# Fitting a helical minibinder to NusB

A phenylalanine, the last of three in a row, sits on a loop at one end of this binding site. The target is the transcription antitermination protein NusB from Fodinicurvataceae, and the binder is a three-helix protein of 70 residues.

Target: MAEPAKHKDRKPRPGGGKRRAARLAAVQALYQIEIAGIDPDAVVLEFLQHRVNEEIDGHALGELDQALFAELVREVHARRGELDDMLSAVVDEAWSVERLDTLLRVLLRAGLYELAYKFEVPARAAIAEYVGIAHDFFFGKEPAMANGMLDRLARSLREEEFAE

Starting binder: DVRRRFYLLLDVVRPIVGYGDDKELFRRIERAKEDFEKSPSDKYIEELFRIARDFEKRRLEKERRRRRRR

Computed backbone of the complex, before any changes:
């Protein structure tokens, strides 16, 4: 009996780590844009230039999905008015989108963008990723709030995924 | 983990303050970092959030004043 190859399938990890890193980086960039009022293209370029320099030690650019990162930053920022309008429909009655913590607000914009425009990503997976990012930054109610808001929006935007 | 959260936020807030060249806020960032490294605590994460809010507030107030005075 030949020893089974120690090399498993050439897909040792799902691509989720690269996409997860891209989402975290995009939320960070969107926060910088919102707080500092700077141009999203400048932030994307500066960030990607730093990632290229990190390749020197074999820390691969492939650990960050650069296309997803750039898309999220540019498109979420460009559509922020539309996204905020949709968020307003599900925020609690005594609140407004402007009253949300700025980091939470940009996080919600990014999550909603994926729900509305990136149908190749399952809704529950996208929600879990952004709630996970909220847990990376917040100790309070923010992750549960993000989960509730994104879930309500997903059920409206992705009816087929929530059937049955 | 307090350490992970602090450095994640630090990496975001420090460049923000650099964009504005706000020396007072930059000193507050560096002080928060030094104090955190001596005695890690959630209060320094809260300080980083306050610094970012203070930066945004100063920027928005400058923009409002320019619009009203013009």
């Amino acid at each position: 009996m030949a020893e089974p190859a120690k090399h498993k399938d050439r897909k040792p990890r799902p691509g989720g780590g690269k996409r997860r890193a891209a989402r975290l980086a995009a939320v960070q960039a969107l926060y910088q844009i919102e707080i500092a009022g700077i141009d999203p293209d400048a932030v994307v370029l500066e960030f990607l230039q730093h990632r290229v320099n990190e390749e020197i030690d074999g820390h691969a650019l492939g650990e960050l999905d650069q296309a997803l990162f750039a898309e999220l930053v540019r498109e979420v920022h460009a559509r922020r008015g539309e996204l905020d309008d949709m968020l307003s429909a599900v925020v609690d009655e005594a609140w407004s989108v402007e009253r949300l913590d700025t980091l939470l607000r940009v996080l919600l914009r990014a999550g909603l963008y994926e729900l509305a425009y990136k149908f190749e990503v399952p809704a529950r997976a996208a929600i879990a990723e952004y709630v996970g990012i909220a847990h990376d930054f917040f100790f309070g109610k923010e992750p549960a709030m993000a989960n509730g808001m994104l879930d309500r929006l997903a059920r409206s935007l992705r009816e087929e995924e929530f059937a049955e | 983990d307090v350490r992970r959260r602090f450095y994640l936020l630090l990496d975001v807030v420090r460049p923000i303050v650099g964009y504005g060249d706000d020396k007072e806020l930059f000193r507050r960032i560096e002080r928060a970092k030094e104090d955190f490294e001596k005695s890690p605590s959630d209060k320094y994460i809260e300080e980083l959030f306050r610094i970012a809010r203070d930066f945004e507030k100063r920027r928005l107030e400058k923009e409002r004043r320019r619009r009203r005075r013009r």

All structures and binding outcomes here are computed predictions, not measurements. Each design is compared with the parent sequence, the best so far, and its replacements carry forward only where stated.

## The two ends of the site

What happens to affinity when R4K and L8E enter the binder's first helix? Predicted affinity falls. Lys4 loses the salt bridge that Arg4 makes with the target's Asp136. Leu8 rests against target Asp136 and Phe137, while Glu8 keeps the ring contact but brings a negative charge near the aspartate. Lost attraction and new repulsion may both contribute.

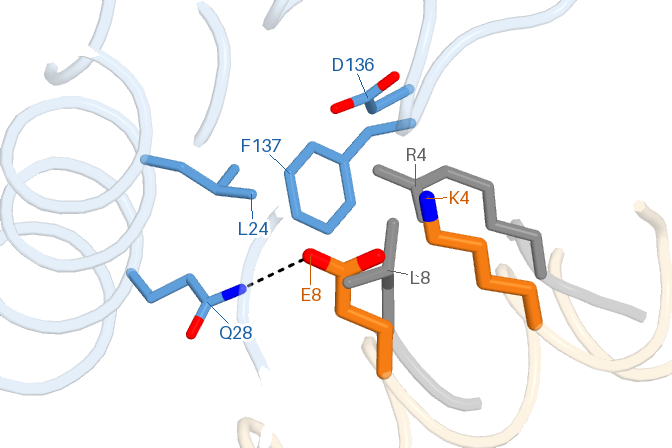
L8E and R4K near target Leu24, Gln28, Asp136 and Phe137, with old side chains gray, new ones orange and target residues blue. The close-ups each come from a single predicted structure, whose polar contacts are dashed; some don't hold up in repeat predictions, and the text doesn't count them.

Is D42N with E56K, both in helix 3, an upgrade over the parent sequence? No, it is a sideways move for predicted binding. Asn42 touches target Phe139 just as aspartate does. Lys56 stays against target Ile35, but gives up a hydrogen bond to Thr102 and approaches the positive Arg105. New bonds from binder Arg5 and Arg59 to the target backbone may compensate.

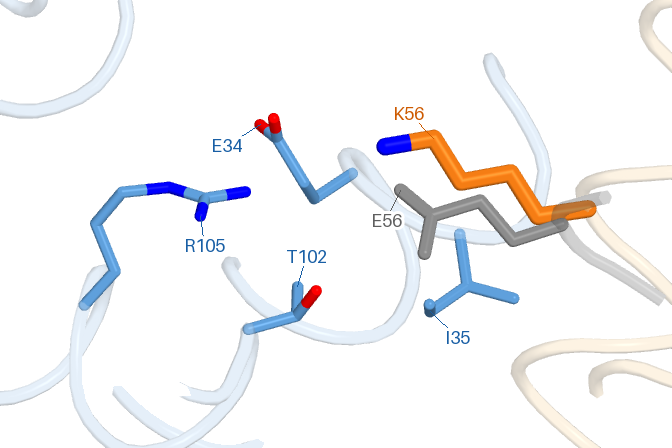
E56K beside target Glu34, Ile35, Thr102 and Arg105.

Do Y19K and R59Y strengthen the binder's hold? No, modelled binding gets far weaker. In helix 1, Lys19 trades tyrosine's hydrogen bond to target Glu46 for a salt bridge and loses touch with Ala36. In helix 3, Tyr59 still meets target Ile35 and Ala36 but lacks arginine's hydrogen bonds to the Glu34 and Ile35 backbone. The new charge pair apparently cannot cover these losses.

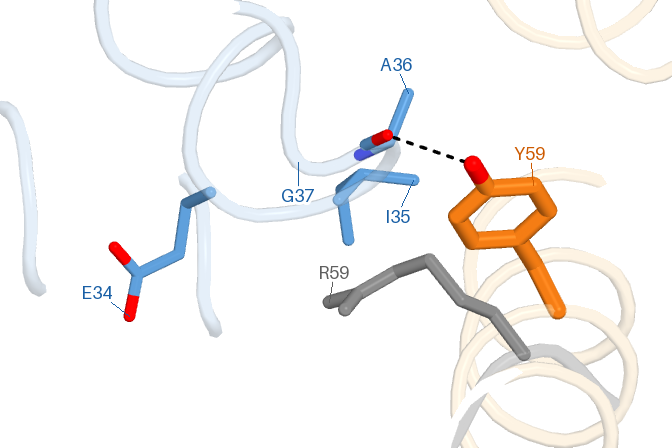
R59Y beside target Glu34, Ile35, Ala36 and Gly37.

Do D42N and R53K impair binding? No, they improve predicted binding, and both join the parent sequence. Asn42 remains on target Phe139. In helix 3, Arg53 has no lasting partner, whereas Lys53 takes over the hydrogen bond to target Thr102 from binder Glu56. Binder Arg59 also gains a bond to the target's Ala36 backbone. The shorter lysine may suit Thr102, though neither replacement is tested alone.

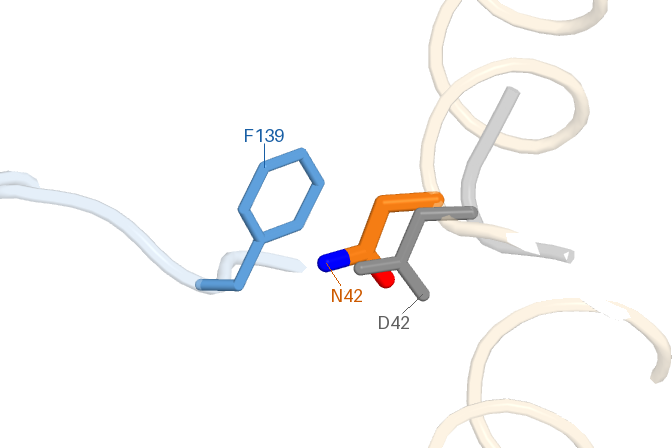
D42N beside target Phe139.

## The hydrophobic face and its borders

If only improved binding earns a place, does L8R with E56M qualify? It doesn't; predicted binding drops sharply, and the binder cannot be placed reliably. In the parent, Leu8 lies against target Asp136 and Phe137, and Glu56 against target Ile35. A long, charged arginine may fit leucine's space poorly, but there are no trustworthy new contacts to check.

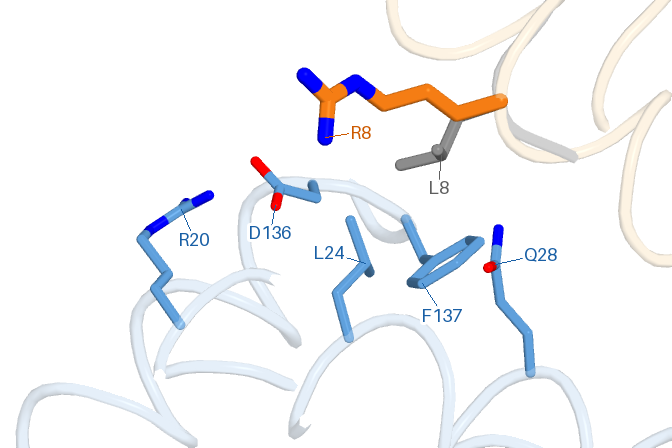
L8R laid onto the parent's pose, near target Arg20, Leu24, Gln28, Asp136 and Phe137.

Are L9R and F55Y bad news for binding? Yes, predicted binding suffers greatly, with no dependable bound arrangement. The parent's Leu9, in helix 1, covers target Phe137, and Phe55, in helix 3, meets target Ala36. Both replacements add polarity at nonpolar contacts, so either could be responsible.

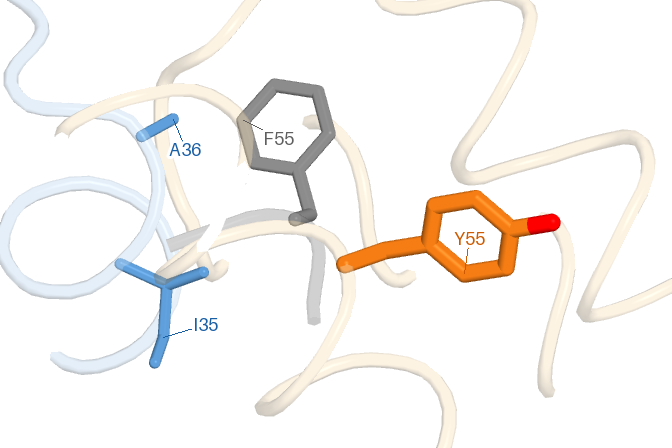
F55Y laid onto the parent's pose, beside target Ile35 and Ala36.

How does affinity respond to K53L and R59S? Computed affinity falls steeply. Leucine cannot make lysine's hydrogen bond to target Thr102, and serine seems too short to reach the target backbone from Glu34 to Ala36. Neither keeps a stable contact, although binder Glu56 recovers its bond to Thr102.

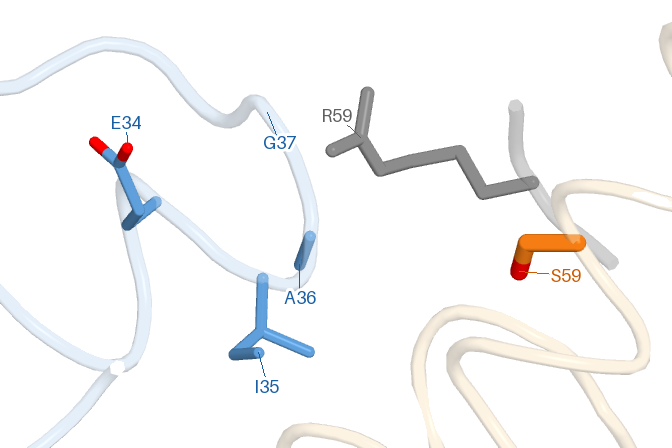
R59S near target Glu34, Ile35, Ala36 and Gly37.

Is R5Y with I16L, both in helix 1, an upgrade? No, it is a large downgrade in predicted binding. Tyr5 gains a hydrogen bond to target Asp136 and contact with Leu24, but loses the His135 backbone and Phe139. Ile16 touches target Tyr31, Gln32 and Ile35, while leucine retains only Ile35, suggesting that branching matters. Binder Arg4 and Leu8 also lose their original partners, so the disturbance extends beyond the replacements.

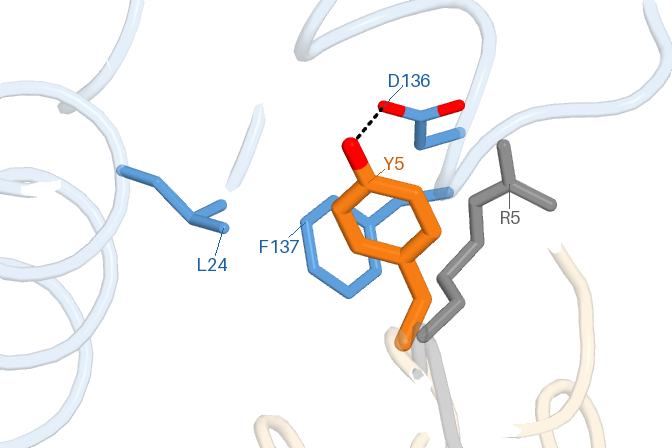
R5Y near target Leu24, Asp136 and Phe137, with the old binder laid onto the new pose.

## Along helix 1 and behind it

Do P15A and I29L strengthen the hold on the target? Yes, modelled binding strengthens, and both enter the parent sequence. Position 15 only grazes target Gln32 before and after, and position 29, in helix 2, has no regular target contact. Target Gln32 now bonds to binder Tyr19 instead of the Val12 backbone. Removing proline may make helix 1 more regular, but the contacts do not settle the cause.

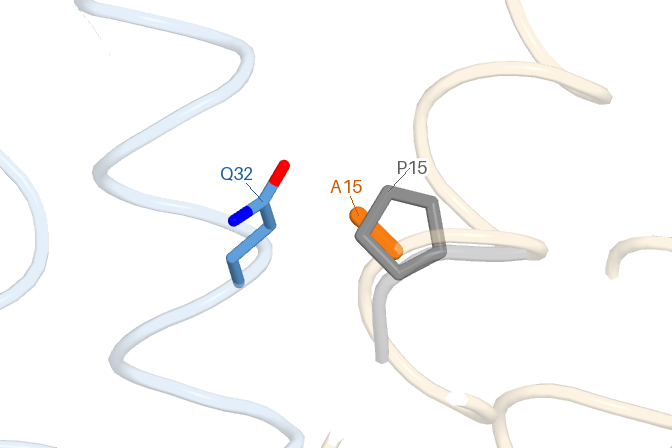
P15A beside target Gln32.

Does L8E with Y19H impair binding? Yes, predicted binding is severely impaired, and the binder's placement becomes uncertain. Glu8 may again repel target Asp136. The smaller histidine may also fail to span the target residues that Tyr19 reaches, with hydrogen bonds to Gln32 and Glu46 and its ring against Ala36 and Ile38.

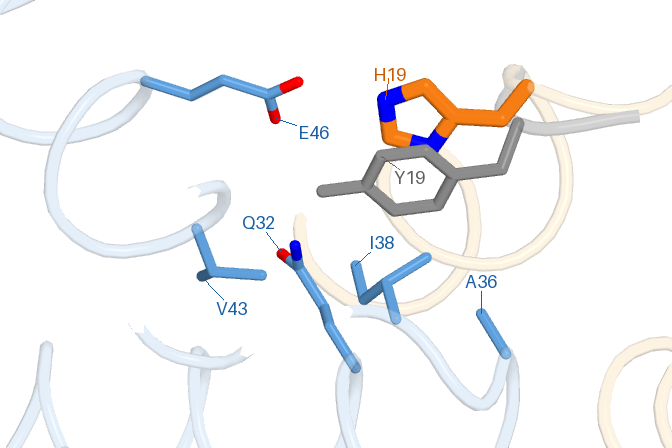
Y19H laid onto the parent's pose, among target Gln32, Ala36, Ile38, Val43 and Glu46.

Do D11S and K23E qualify as an improvement worth keeping? They don't; predicted binding is essentially flat. Asp11 has no firm target partner, and Ser11 merely brushes target Gln28. Position 23, in helix 2, stays out of contact, which probably explains why reversing its charge matters little.

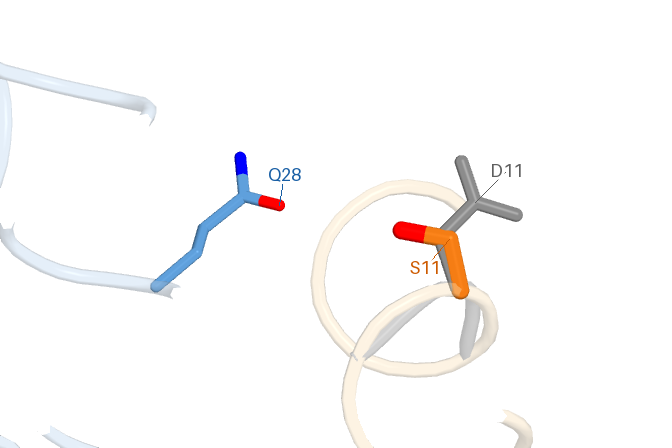
D11S beside target Gln28.

## Helix 3 and the periphery

Is I45V with R69G bad news for binding? No, the prediction is neutral. Valine is smaller than isoleucine but still branched and nonpolar, and it preserves the contact between helix 3 and target Phe139. Position 69, in the binder's tail, engages the target in neither form.

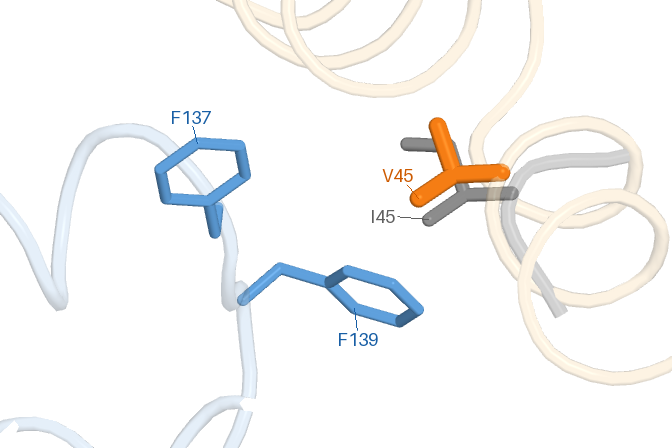
I45V near target Phe137 and Phe139.

What happens to affinity with A52W and R59M? Predicted affinity plunges, and no convincing complex emerges. The parent's small Ala52 sits against target Tyr31, where tryptophan may lack room. Methionine, meanwhile, cannot donate the hydrogen bonds that Arg59 gives the target backbone. The two effects cannot be separated here.

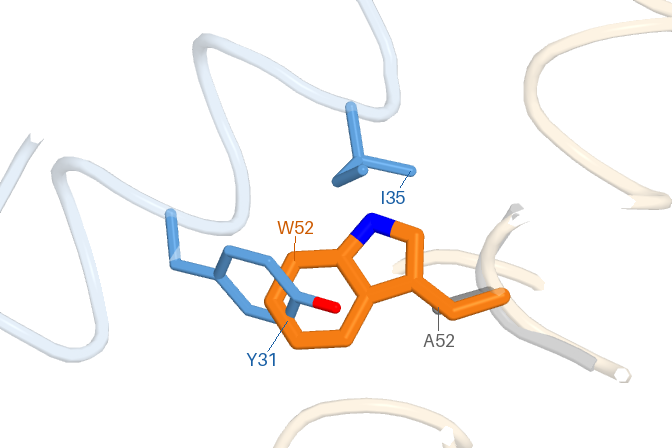
A52W laid onto the parent's pose, beside target Tyr31 and Ile35.

Are D35E and R70Q an upgrade over the parent sequence? No, expected binding stays about level. Neither binder position, 35 in helix 2 or 70 at the tail, holds a target contact before or after. Binder Tyr19 adds some packing against target Gln32, without evident benefit.

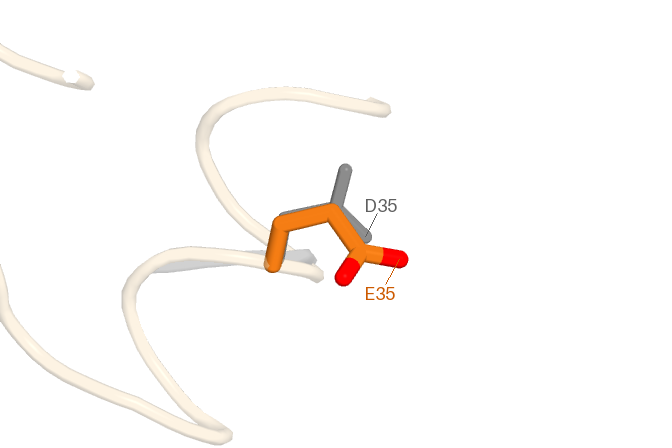
D35E, with no target residue close enough to draw.

## The target's loops

Do R5K and R59K strengthen the binder's grip? No, predicted binding gets weaker, although both charges are preserved. Lys5 keeps the hydrogen bond to the target's His135 backbone but loses the one to Phe138. Lys59 touches target Ala36 and makes none of arginine's backbone bonds, while binder Tyr19 and Ala52 also shed contacts. Arginine's broad, hydrogen-bonding tip seems to offer more than charge alone.

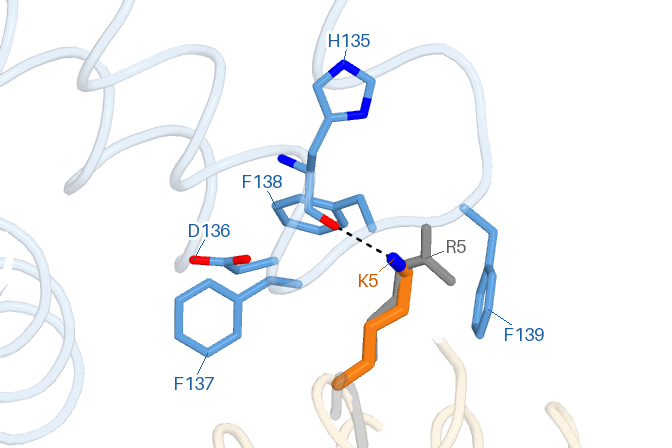
R5K beside target His135, Asp136, Phe137, Phe138 and Phe139.

Does I16S with R59L impair binding? Yes, computed binding is heavily impaired, leaving the bound geometry unresolved. Small, polar serine probably cannot fill Ile16's place against target Tyr31, Gln32 and Ile35. Leucine's side chain has no donor for the backbone bonds that Arg59 makes.

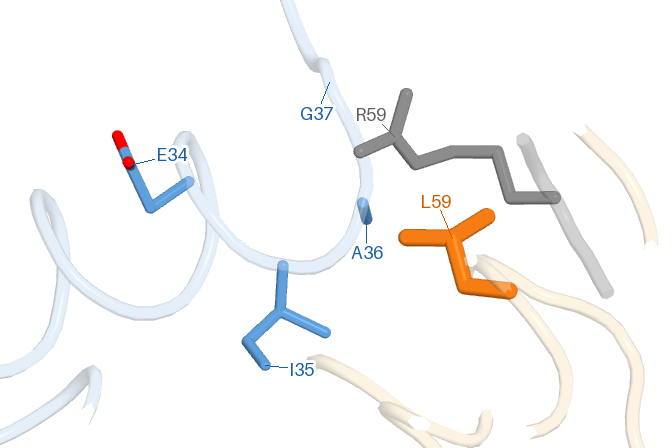
R59L laid onto the parent's pose, near target Glu34, Ile35, Ala36 and Gly37.

With room only for improvements, do I45R and E46R qualify? They don't; predicted binding goes down. In the parent, both helix 3 residues touch target Phe139. Arg45 keeps that contact and adds a hydrogen bond to the target's Phe137 backbone, but Arg46 disengages. Binder Arg5 also loses target Phe137 and Phe138, perhaps because Arg45 competes for the same patch.

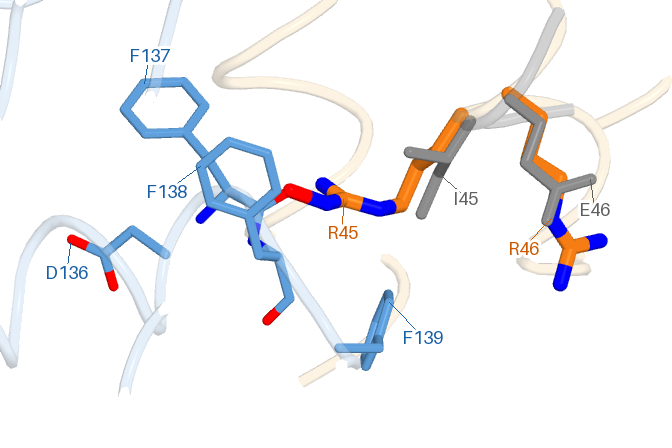
I45R and E46R near target Asp136, Phe137, Phe138 and Phe139.

## The whole interface

The best design carries P15A, I29L, D42N and R53K. It is predicted to bind better than the start, with a confidently modelled interface.

Final binder: DVRRRFYLLLDVVRAIVGYGDDKELFRRLERAKEDFEKSPSNKYIEELFRIAKDFEKRRLEKERRRRRRR

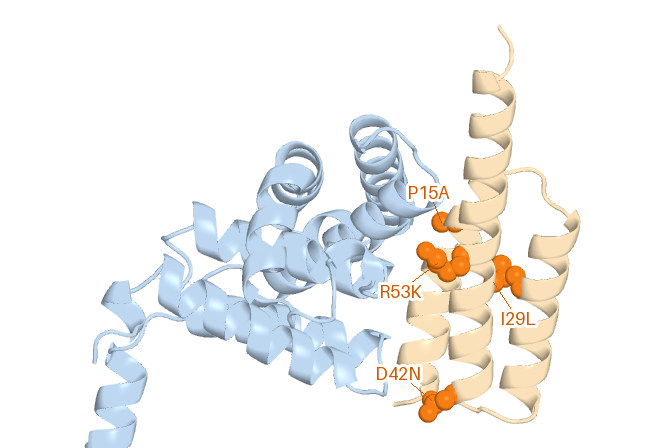
The final complex, with the target pale blue, the binder pale orange and side chains that differ from the start as orange spheres.

The predictions favor a nonpolar binder face with an arginine anchoring each end: Arg5 on the backbone of target His135 and Phe138, and Arg59 on that of target Glu34 to Ala36. Between them, they favor leucines at binder positions 8 and 9 against target Phe137, and Val12, Ile16 and a small Ala52 around target Tyr31. Binder Phe49 and Phe55 extend this face, and either isoleucine or valine serves at 45.

Along the rim, the favored binder pairs Arg4 with target Asp136, Tyr19 with target Gln32 and Glu46, and Lys53 with target Thr102. Ala15 and Leu29 help as a pair, possibly indirectly.

The predictions argue against replacing either anchoring arginine, even with lysine, and against charge at binder positions 8, 9 or 45, bulk at 52, or a small polar residue at 16. Because replacements come in pairs, and Val12 and Phe49 are never varied, these single-position preferences remain inferences.